# Shaping a minibinder against a sugar fermentation stimulation protein homolog

The binder covers a broad surface of loops, strands and helices on the sugar fermentation stimulation protein homolog from Bacillaceae. Lysines and arginines are plentiful here, surrounding a small hydrophobic patch and a stretch of polar side chains. An 83-residue minibinder meets this surface with a β-sheet, a helix and acidic loops. The structures are all models, so read every effect on binding as a prediction rather than a measurement.

Target sequence: MFLPNNRKFYPSVFIERKNRFILTCKLADTNEPITVHLQDPGRLKELLIPENLIYVSYHNDPQRKTKWTAELITRPNSDVLISLRSTLPNQLIKLALQEKVLPDFSHLTFKRQEYTFGKSRWDFLLEGEDLPYLLEVKSVTMAQNEIGYFPDAPTKRGKKHVEELIEIRQQGTHSTGILFVCQREDIKRLQPADWIDPDFSTVLRHAKEAGVDIKALSCKVSLKGITLEEQIPVQI

Starting binder: QKQYRLRVDEDEDYDYDYIRIAVKRYRDKNGKTKYLVSILMYLEDGEEPVETVQFVYEDKDEVYTYLDFVPEVFDAEIEEIEQ

Predicted structure:
Amino acid sequence: MFLPNNRKFYPSVFIERKNRFILTCKLADTNEPITVHLQDPGRLKELLIPENLIYVSYHNDPQRKTKWTAELITRPNSDVLISLRSTLPNQLIKLALQEKVLPDFSHLTFKRQEYTFGKSRWDFLLEGEDLPYLLEVKSVTMAQNEIGYFPDAPTKRGKKHVEELIEIRQQGTHSTGILFVCQREDIKRLQPADWIDPDFSTVLRHAKEAGVDIKALSCKVSLKGITLEEQIPVQI
Amino acid sequence: QKQYRLRVDEDEDYDYDYIRIAVKRYRDKNGKTKYLVSILMYLEDGEEPVETVQFVYEDKDEVYTYLDFVPEVFDAEIEEIEQ
């Protein structure tokens, strides 16, 4: 599944992060300093390093105060691109589910996005032969040595969502799953970030034992768009 | 227009205490429906935001995805508030 980029991307260099939503960058062709909106308020400490290459898009919507948006960033000292679009994993997975191109999900039919059940809103409701299926998508941008890690900060909220998927699965009303979408090509396997949130790692293991599906996919990211690549192992 | 609020983690090196997220549905000059998402950053005692950023989405489901993403990253509870 390929999602094309329909905007012009401008190369820039990262200067500093003013807060979780705002960067200062310098356009490569003019050396003009620009203020850049960052949709992904994640920590991104391994990527947001001064002088690192970052691609931005221009938006002239009259209601926007700041016209630049961060789109792609390189892994430092490489040509590997990482997407900074926070909503992109859900868009990719929606298209892939509708086209039935995910082998582990091809027996399921897309029914609804943003489906409220119990105490939470789930990313997707799918229809299966026996039970409906609740699917939650998690974005992954943090990696080291070809291992993707989630979460990049402690997440009691993420733990609660996993506990809810376990409970729903055990009630027998739905099948449930978590799909990690790695927005970079240099991830060969996914692990929970034990040193960041050991409680999340524990609940994820319990989810696997309870029959919650836990899957991961890599993506190839380019200036032309993003491609869903292959399934990668999740090592719990 | 709908508004939401969440508190941010004090462990971060940022100059604000909570965030409001405002979502405004509007039509552009060509009649296309769009959603302006505004992130307003506040100090605890401030009456005005210290910083504002804005994004535009064309799909309501993207807005919901974003509203779920931000609380997850901040590990914070989000609540809808009246204007």

Each step mutates the binder and is compared with the baseline, meaning the best design up to that point.

## The hydrophobic patch and strand 4

Step 1, I39P+F74W, gives a poorer predicted binder, and both mutations are dropped. Position 39 in strand 3 still touches target F21, and position 74 in the helix still lies against target R20, F21 and P41, so these contacts do not explain the loss. Proline removes a backbone NH that a strand normally uses, and tryptophan needs more room than phenylalanine. Either could be responsible.

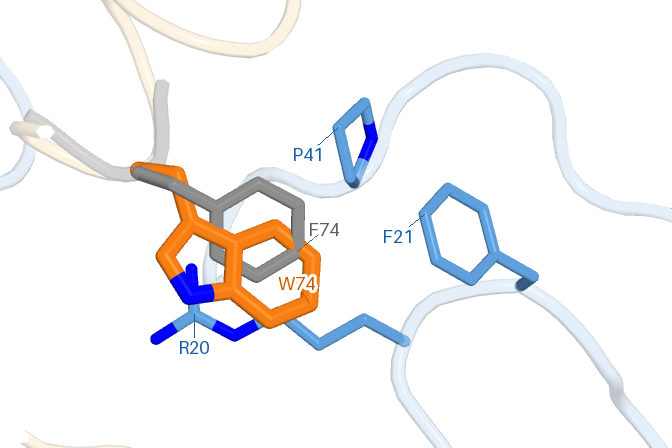
F74W beside target R20, F21 and P41, with the old side chain in gray, the new one in orange and target residues in blue. The close-ups each come from a single predicted structure, whose polar contacts are dashed; the discussion ignores those that don't recur across predictions.

With T52V in step 2, predicted binding is unchanged. The threonine in strand 4 has no consistent partner, whereas valine reaches target K65. A little nonpolar contact with a flexible lysine seems to be worth little, and the baseline keeps threonine.

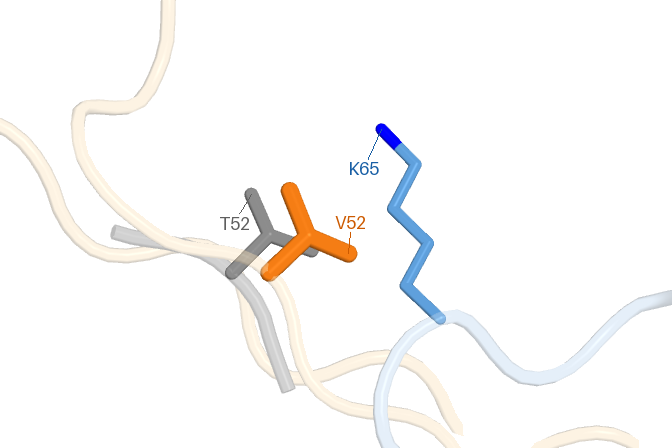
T52V shown with target K65.

## Along the helix and its neighbors

Step 3 introduces D75N, which leaves predicted binding where it was. In the loop after the helix, the aspartate rests against target P154, T155 and K156 and hydrogen-bonds to the backbone of K156 and R157. Asparagine keeps all of this except the R157 bond, suggesting that the charge itself is dispensable. The mutation is not retained.

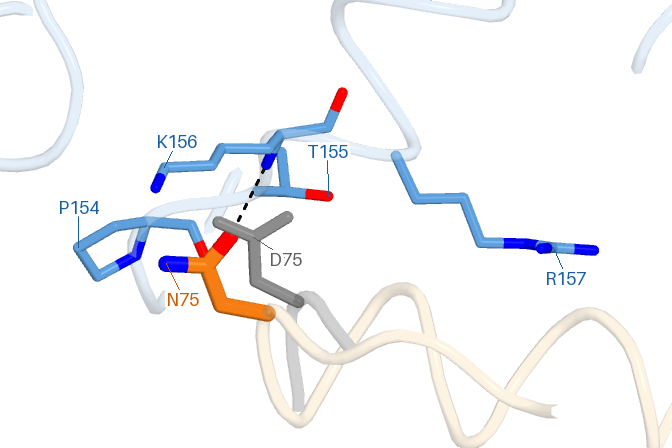
D75N with target P154, T155, K156 and R157.

Y64M, in step 4, is neither a better nor a poorer predicted binder. Methionine takes the tyrosine's place on the helix against target E114 and R121, and its backbone adds a hydrogen bond to R121. An aromatic ring appears unnecessary here, though the baseline keeps it.

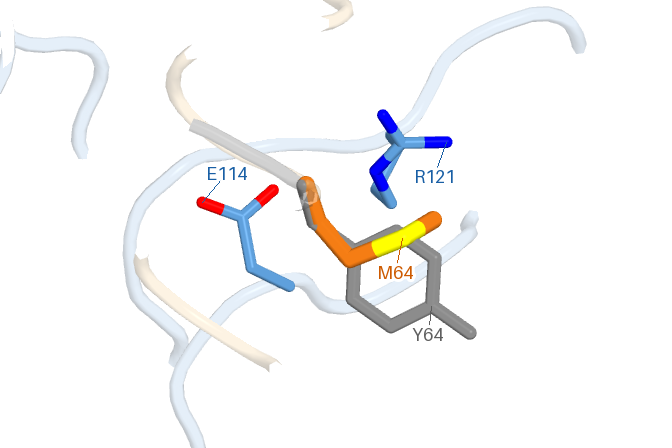
Y64M next to target E114 and R121.

Step 5 combines E51K+D61H, and predicted binding holds steady. In strand 4, lysine touches target I22 just as glutamate does. On the helix, histidine adds hydrogen bonds to target Q113 and E114, which the aspartate only leans against. Meanwhile, binder T65 loses its bond to target E114, and binder E62 its bond to target Q91. These gains and losses may cancel, and neither mutation is kept.

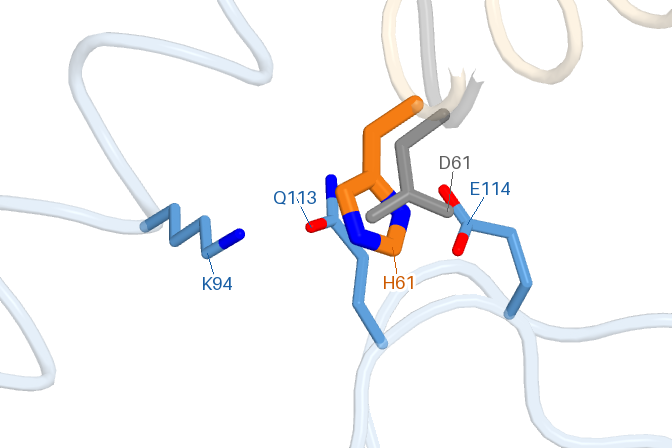
D61H among target K94, Q113 and E114.

Y26H+E72L, the pair in step 6, is expected to reduce affinity. In strand 2, histidine hardly reaches target Q63, which the tyrosine lies against. On the helix, leucine gives up the glutamate's salt bridge to target K138, instead touching R157 and bonding through its backbone to T155. Binder D75 also loses its hydrogen bond to the target K156 backbone. Leaving K138 without its acidic partner is a plausible cost, but the effects cannot be separated, and both mutations are discarded.

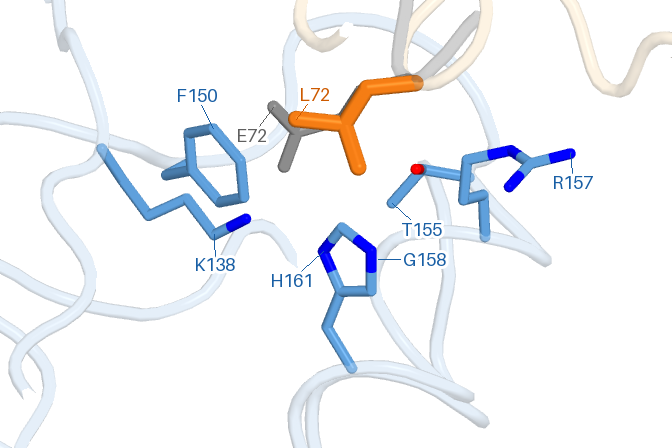
E72L with target K138, F150, T155, R157, G158 and H161.

For L36I+Y66L in step 7, predicted binding is about the same. Isoleucine in strand 3 keeps contact with target Q63 and adds R64. Leucine on the helix cannot make the tyrosine's hydrogen bond to the target Q39 backbone, and only grazes Q39, S86 and T87. Either that tyrosine contributes modestly or other changes compensate, such as binder V70 settling against target F21. The baseline stands.

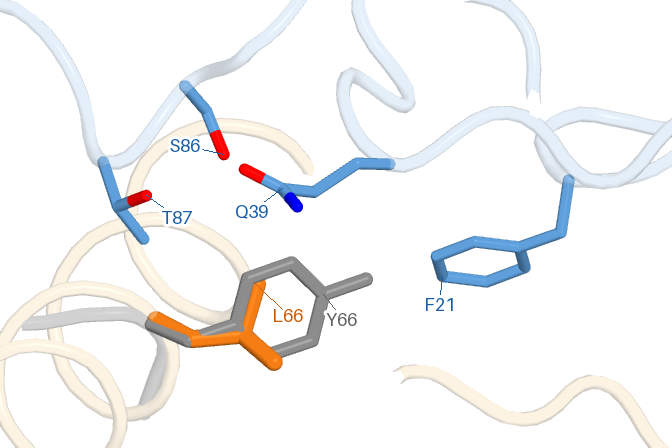
Y66L near target F21, Q39, S86 and T87.

Step 8 makes D75V, and predicted binding is reduced. Valine touches only target P154, losing the contacts with T155 and K156 and the hydrogen bonds to the K156 and R157 backbone. Since asparagine is tolerated and valine is not, the position probably needs a polar group that can accept a hydrogen bond from this target loop. Aspartate stays.

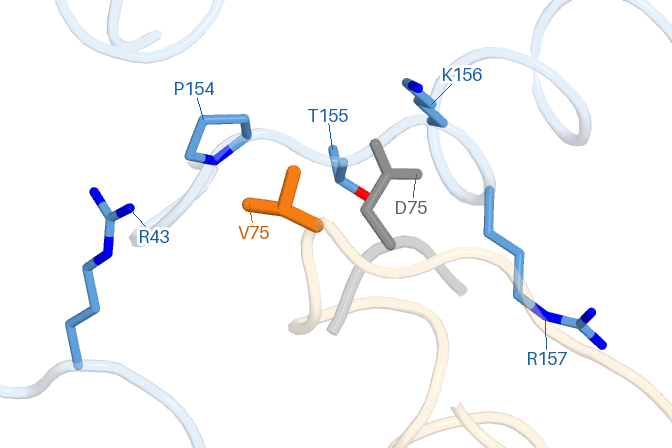
D75V with target R43, P154, T155, K156 and R157.

F69Y follows in step 9, with no real change in predicted binding. This helix ring remains against target D40, P41 and S86, and the new hydroxyl hydrogen-bonds to D40. The bond may only repay the cost of taking those polar groups out of water. Phenylalanine is retained.

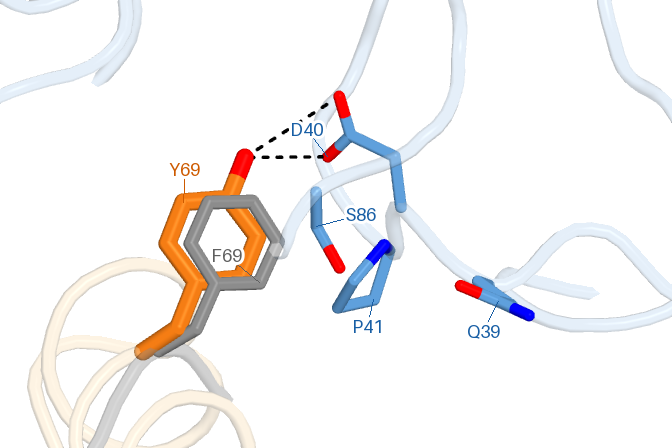
F69Y beside target Q39, D40, P41 and S86.

In step 10, Y64D also leaves predicted binding unchanged and is not adopted. Aspartate keeps the tyrosine's contacts with target E114 and R121, adding a salt bridge and a backbone hydrogen bond to R121. Aromatic, aliphatic and acidic side chains all fare alike here, so the position looks permissive even when the pairing seems attractive.

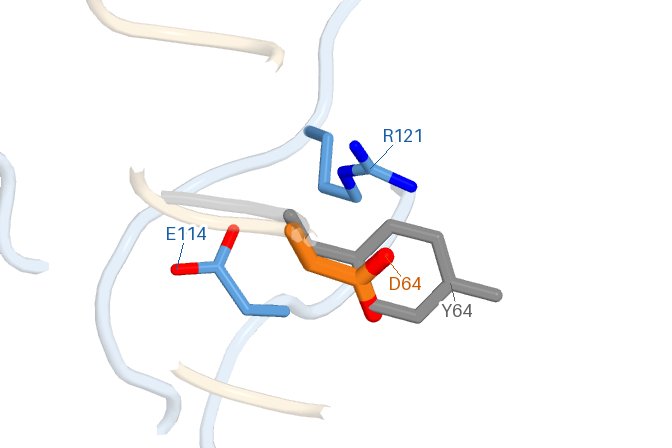
Y64D next to target E114 and R121.

## Strand 4 and the start of the helix

Step 11, E51D+V53A, is expected to enhance affinity. Glutamate at position 51 merely touches target I22, while the shorter aspartate also forms a salt bridge with K18 and a hydrogen bond with N19. Further along strand 4, alanine gives up the valine's contact with target I22 but stays against H37. Elsewhere, binder K24 and Y26 gain hydrogen bonds to target Q63 and D61, respectively, although these also appear in steps with no predicted benefit.

Smaller side chains may let the strand sit closer and bring the carboxylate to its partners. Neither mutation is tested alone, so the credit belongs to the pair, which enters the baseline.

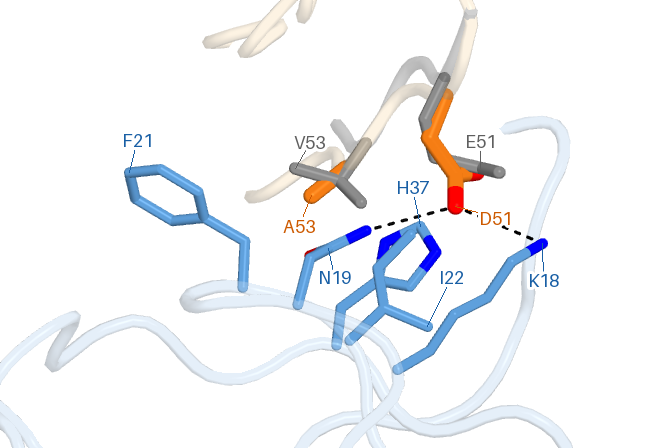
E51D+V53A against target K18, N19, F21, I22 and H37.

The E62S variant of step 12 is a poorer predicted binder. From the helix, glutamate hydrogen-bonds to target T87 and Q91, whereas serine scarcely reaches either. Binder E12 also loses its salt bridges to target R20 and R43. Serine is probably too short to span the gap, so being polar is not enough, and glutamate remains.

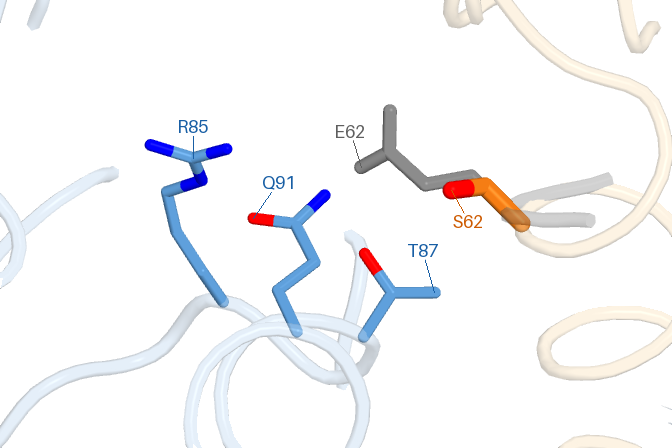
E62S facing target R85, T87 and Q91.

Predicted binding is reduced by T65I in step 13. Both side chains fit against target T87 and N90, but isoleucine only touches E114 where threonine hydrogen-bonds to it. Binder D61 loses a salt bridge to target K94 as well. The likely problem is a larger, nonpolar group pressed against a carboxylate. Step 5 loses the same hydrogen bond without a net penalty, but there histidine supplies another to E114. Threonine is kept.

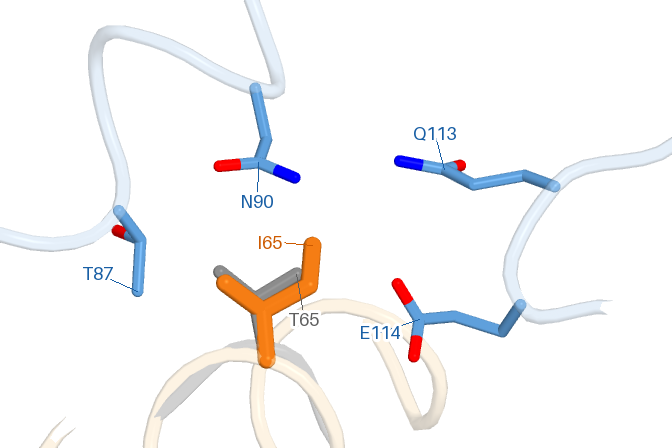
T65I among target T87, N90, Q113 and E114.

## The acidic loop and the far end of the helix

Step 14 tries Y14V, and predicted binding is improved. Tyrosine and valine both rest against target R20, so the visible difference lies in the surrounding binder loop. Binder D11 takes over the salt bridges to target R20 and R43 from binder E12, whose backbone now hydrogen-bonds to R20. Binder Y16 lets go of target N19. Removing the bulky ring may allow the acidic loop to settle more favorably around the arginines. Y14V joins the baseline.

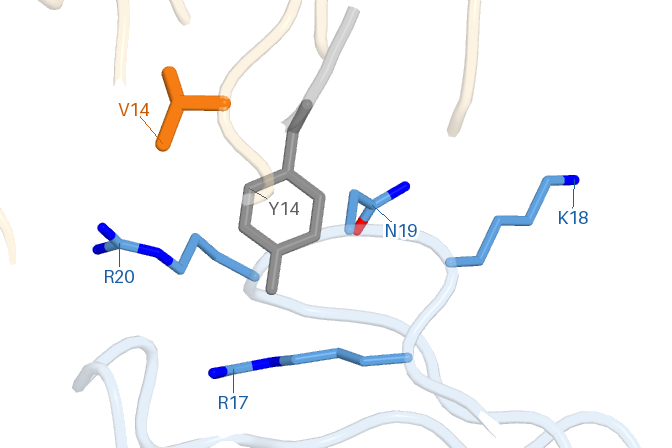
Y14V alongside target R17, K18, N19 and R20.

V70I in step 15 makes no appreciable difference to predicted binding. Valine on the helix only brushes target F21, while isoleucine makes fuller contact with F21 and P41. Binder Y57 and E62 lose contact with target T87 and Q91, respectively, which may offset the added hydrophobic packing. The baseline keeps valine.

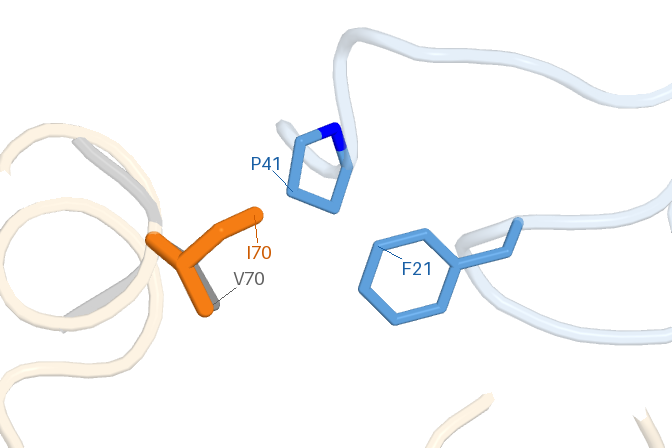
V70I at target F21 and P41.

With D68N+E77D in step 16, predicted binding stays level. On the helix, the aspartate at position 68 forms a salt bridge with target R121 but sits close to the like-charged E114. Asparagine trades both the attraction and the repulsion for a hydrogen bond to E114, plausibly an even exchange. At loop position 77, either acid pairs with target R157. Neither mutation is carried forward.

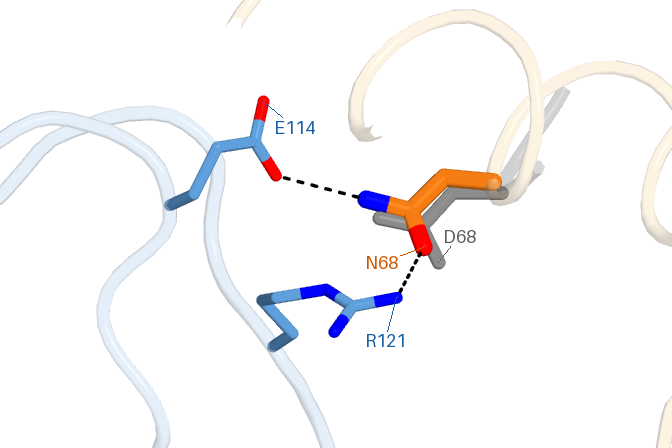
D68N with target E114 and R121.

Step 17, P71G, leaves predicted binding essentially unchanged. The helix proline lies against target R157, and glycine all but loses that contact. Binder Y57 also drops its hydrogen bond to target Q39, and binder D61 its salt bridge to target K94. These interactions do not appear decisive, and proline stays.

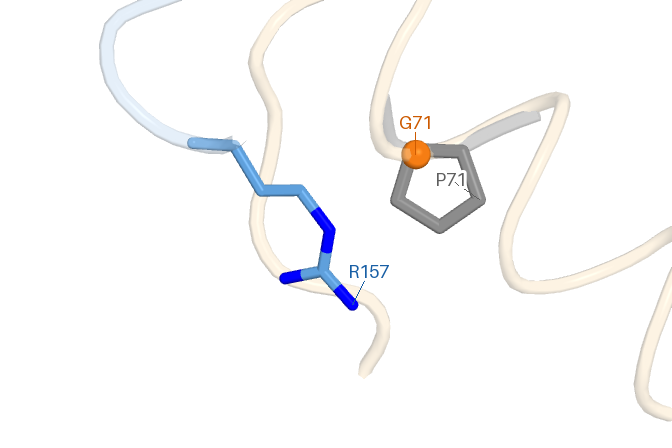
P71G near target R157.

## The assembled interface

The best design carries Y14V+E51D+V53A and is a far better predicted binder than the starting sequence, with a confidently modeled interface.

Best binder: QKQYRLRVDEDEDVDYDYIRIAVKRYRDKNGKTKYLVSILMYLEDGEEPVDTAQFVYEDKDEVYTYLDFVPEVFDAEIEEIEQ

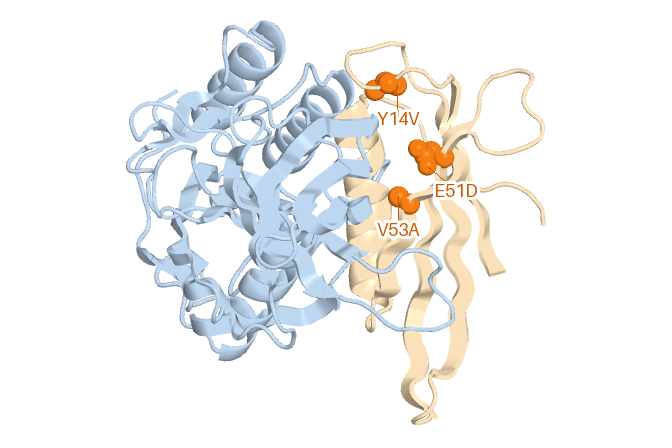
The whole final complex, with the target in pale blue, the binder in pale orange and the side chains that differ from the start as orange spheres.

The predictions favor a hydrophobic center with well-placed polar groups around it. Binder I19, I39, M41, F69, V73 and F74 cover the patch around target F21 and P41, and the enlargements tried there bring no gain. Along the edge, the favored side chains are compact: aspartate at binder position 51 for target K18 and N19, together with alanine at 53, and valine at 14 beside an acidic loop that engages target R20 and R43.

On the helix side, the models favor a long polar side chain at binder position 62 to reach target T87 and Q91, a small hydrogen-bond donor at 65 for target E114, and an acceptor such as aspartate or asparagine at 75 for the target K156 backbone. The binder's E72 salt bridge to target K138 and its Y26 contact with target Q63 look worth preserving, though they are only tested together. Binder position 64 accepts varied chemistry, and 52, 69, 70 and 71 tolerate the substitutions tried.

The predictions argue against nonpolar replacements at binder positions 65 and 75, shortening 62 to serine, and combining a strand proline at 39 with tryptophan at 74. They also show that an extra hydrogen bond or salt bridge need not help: both predicted gains come with smaller side chains and a rearrangement of the polar contacts nearby.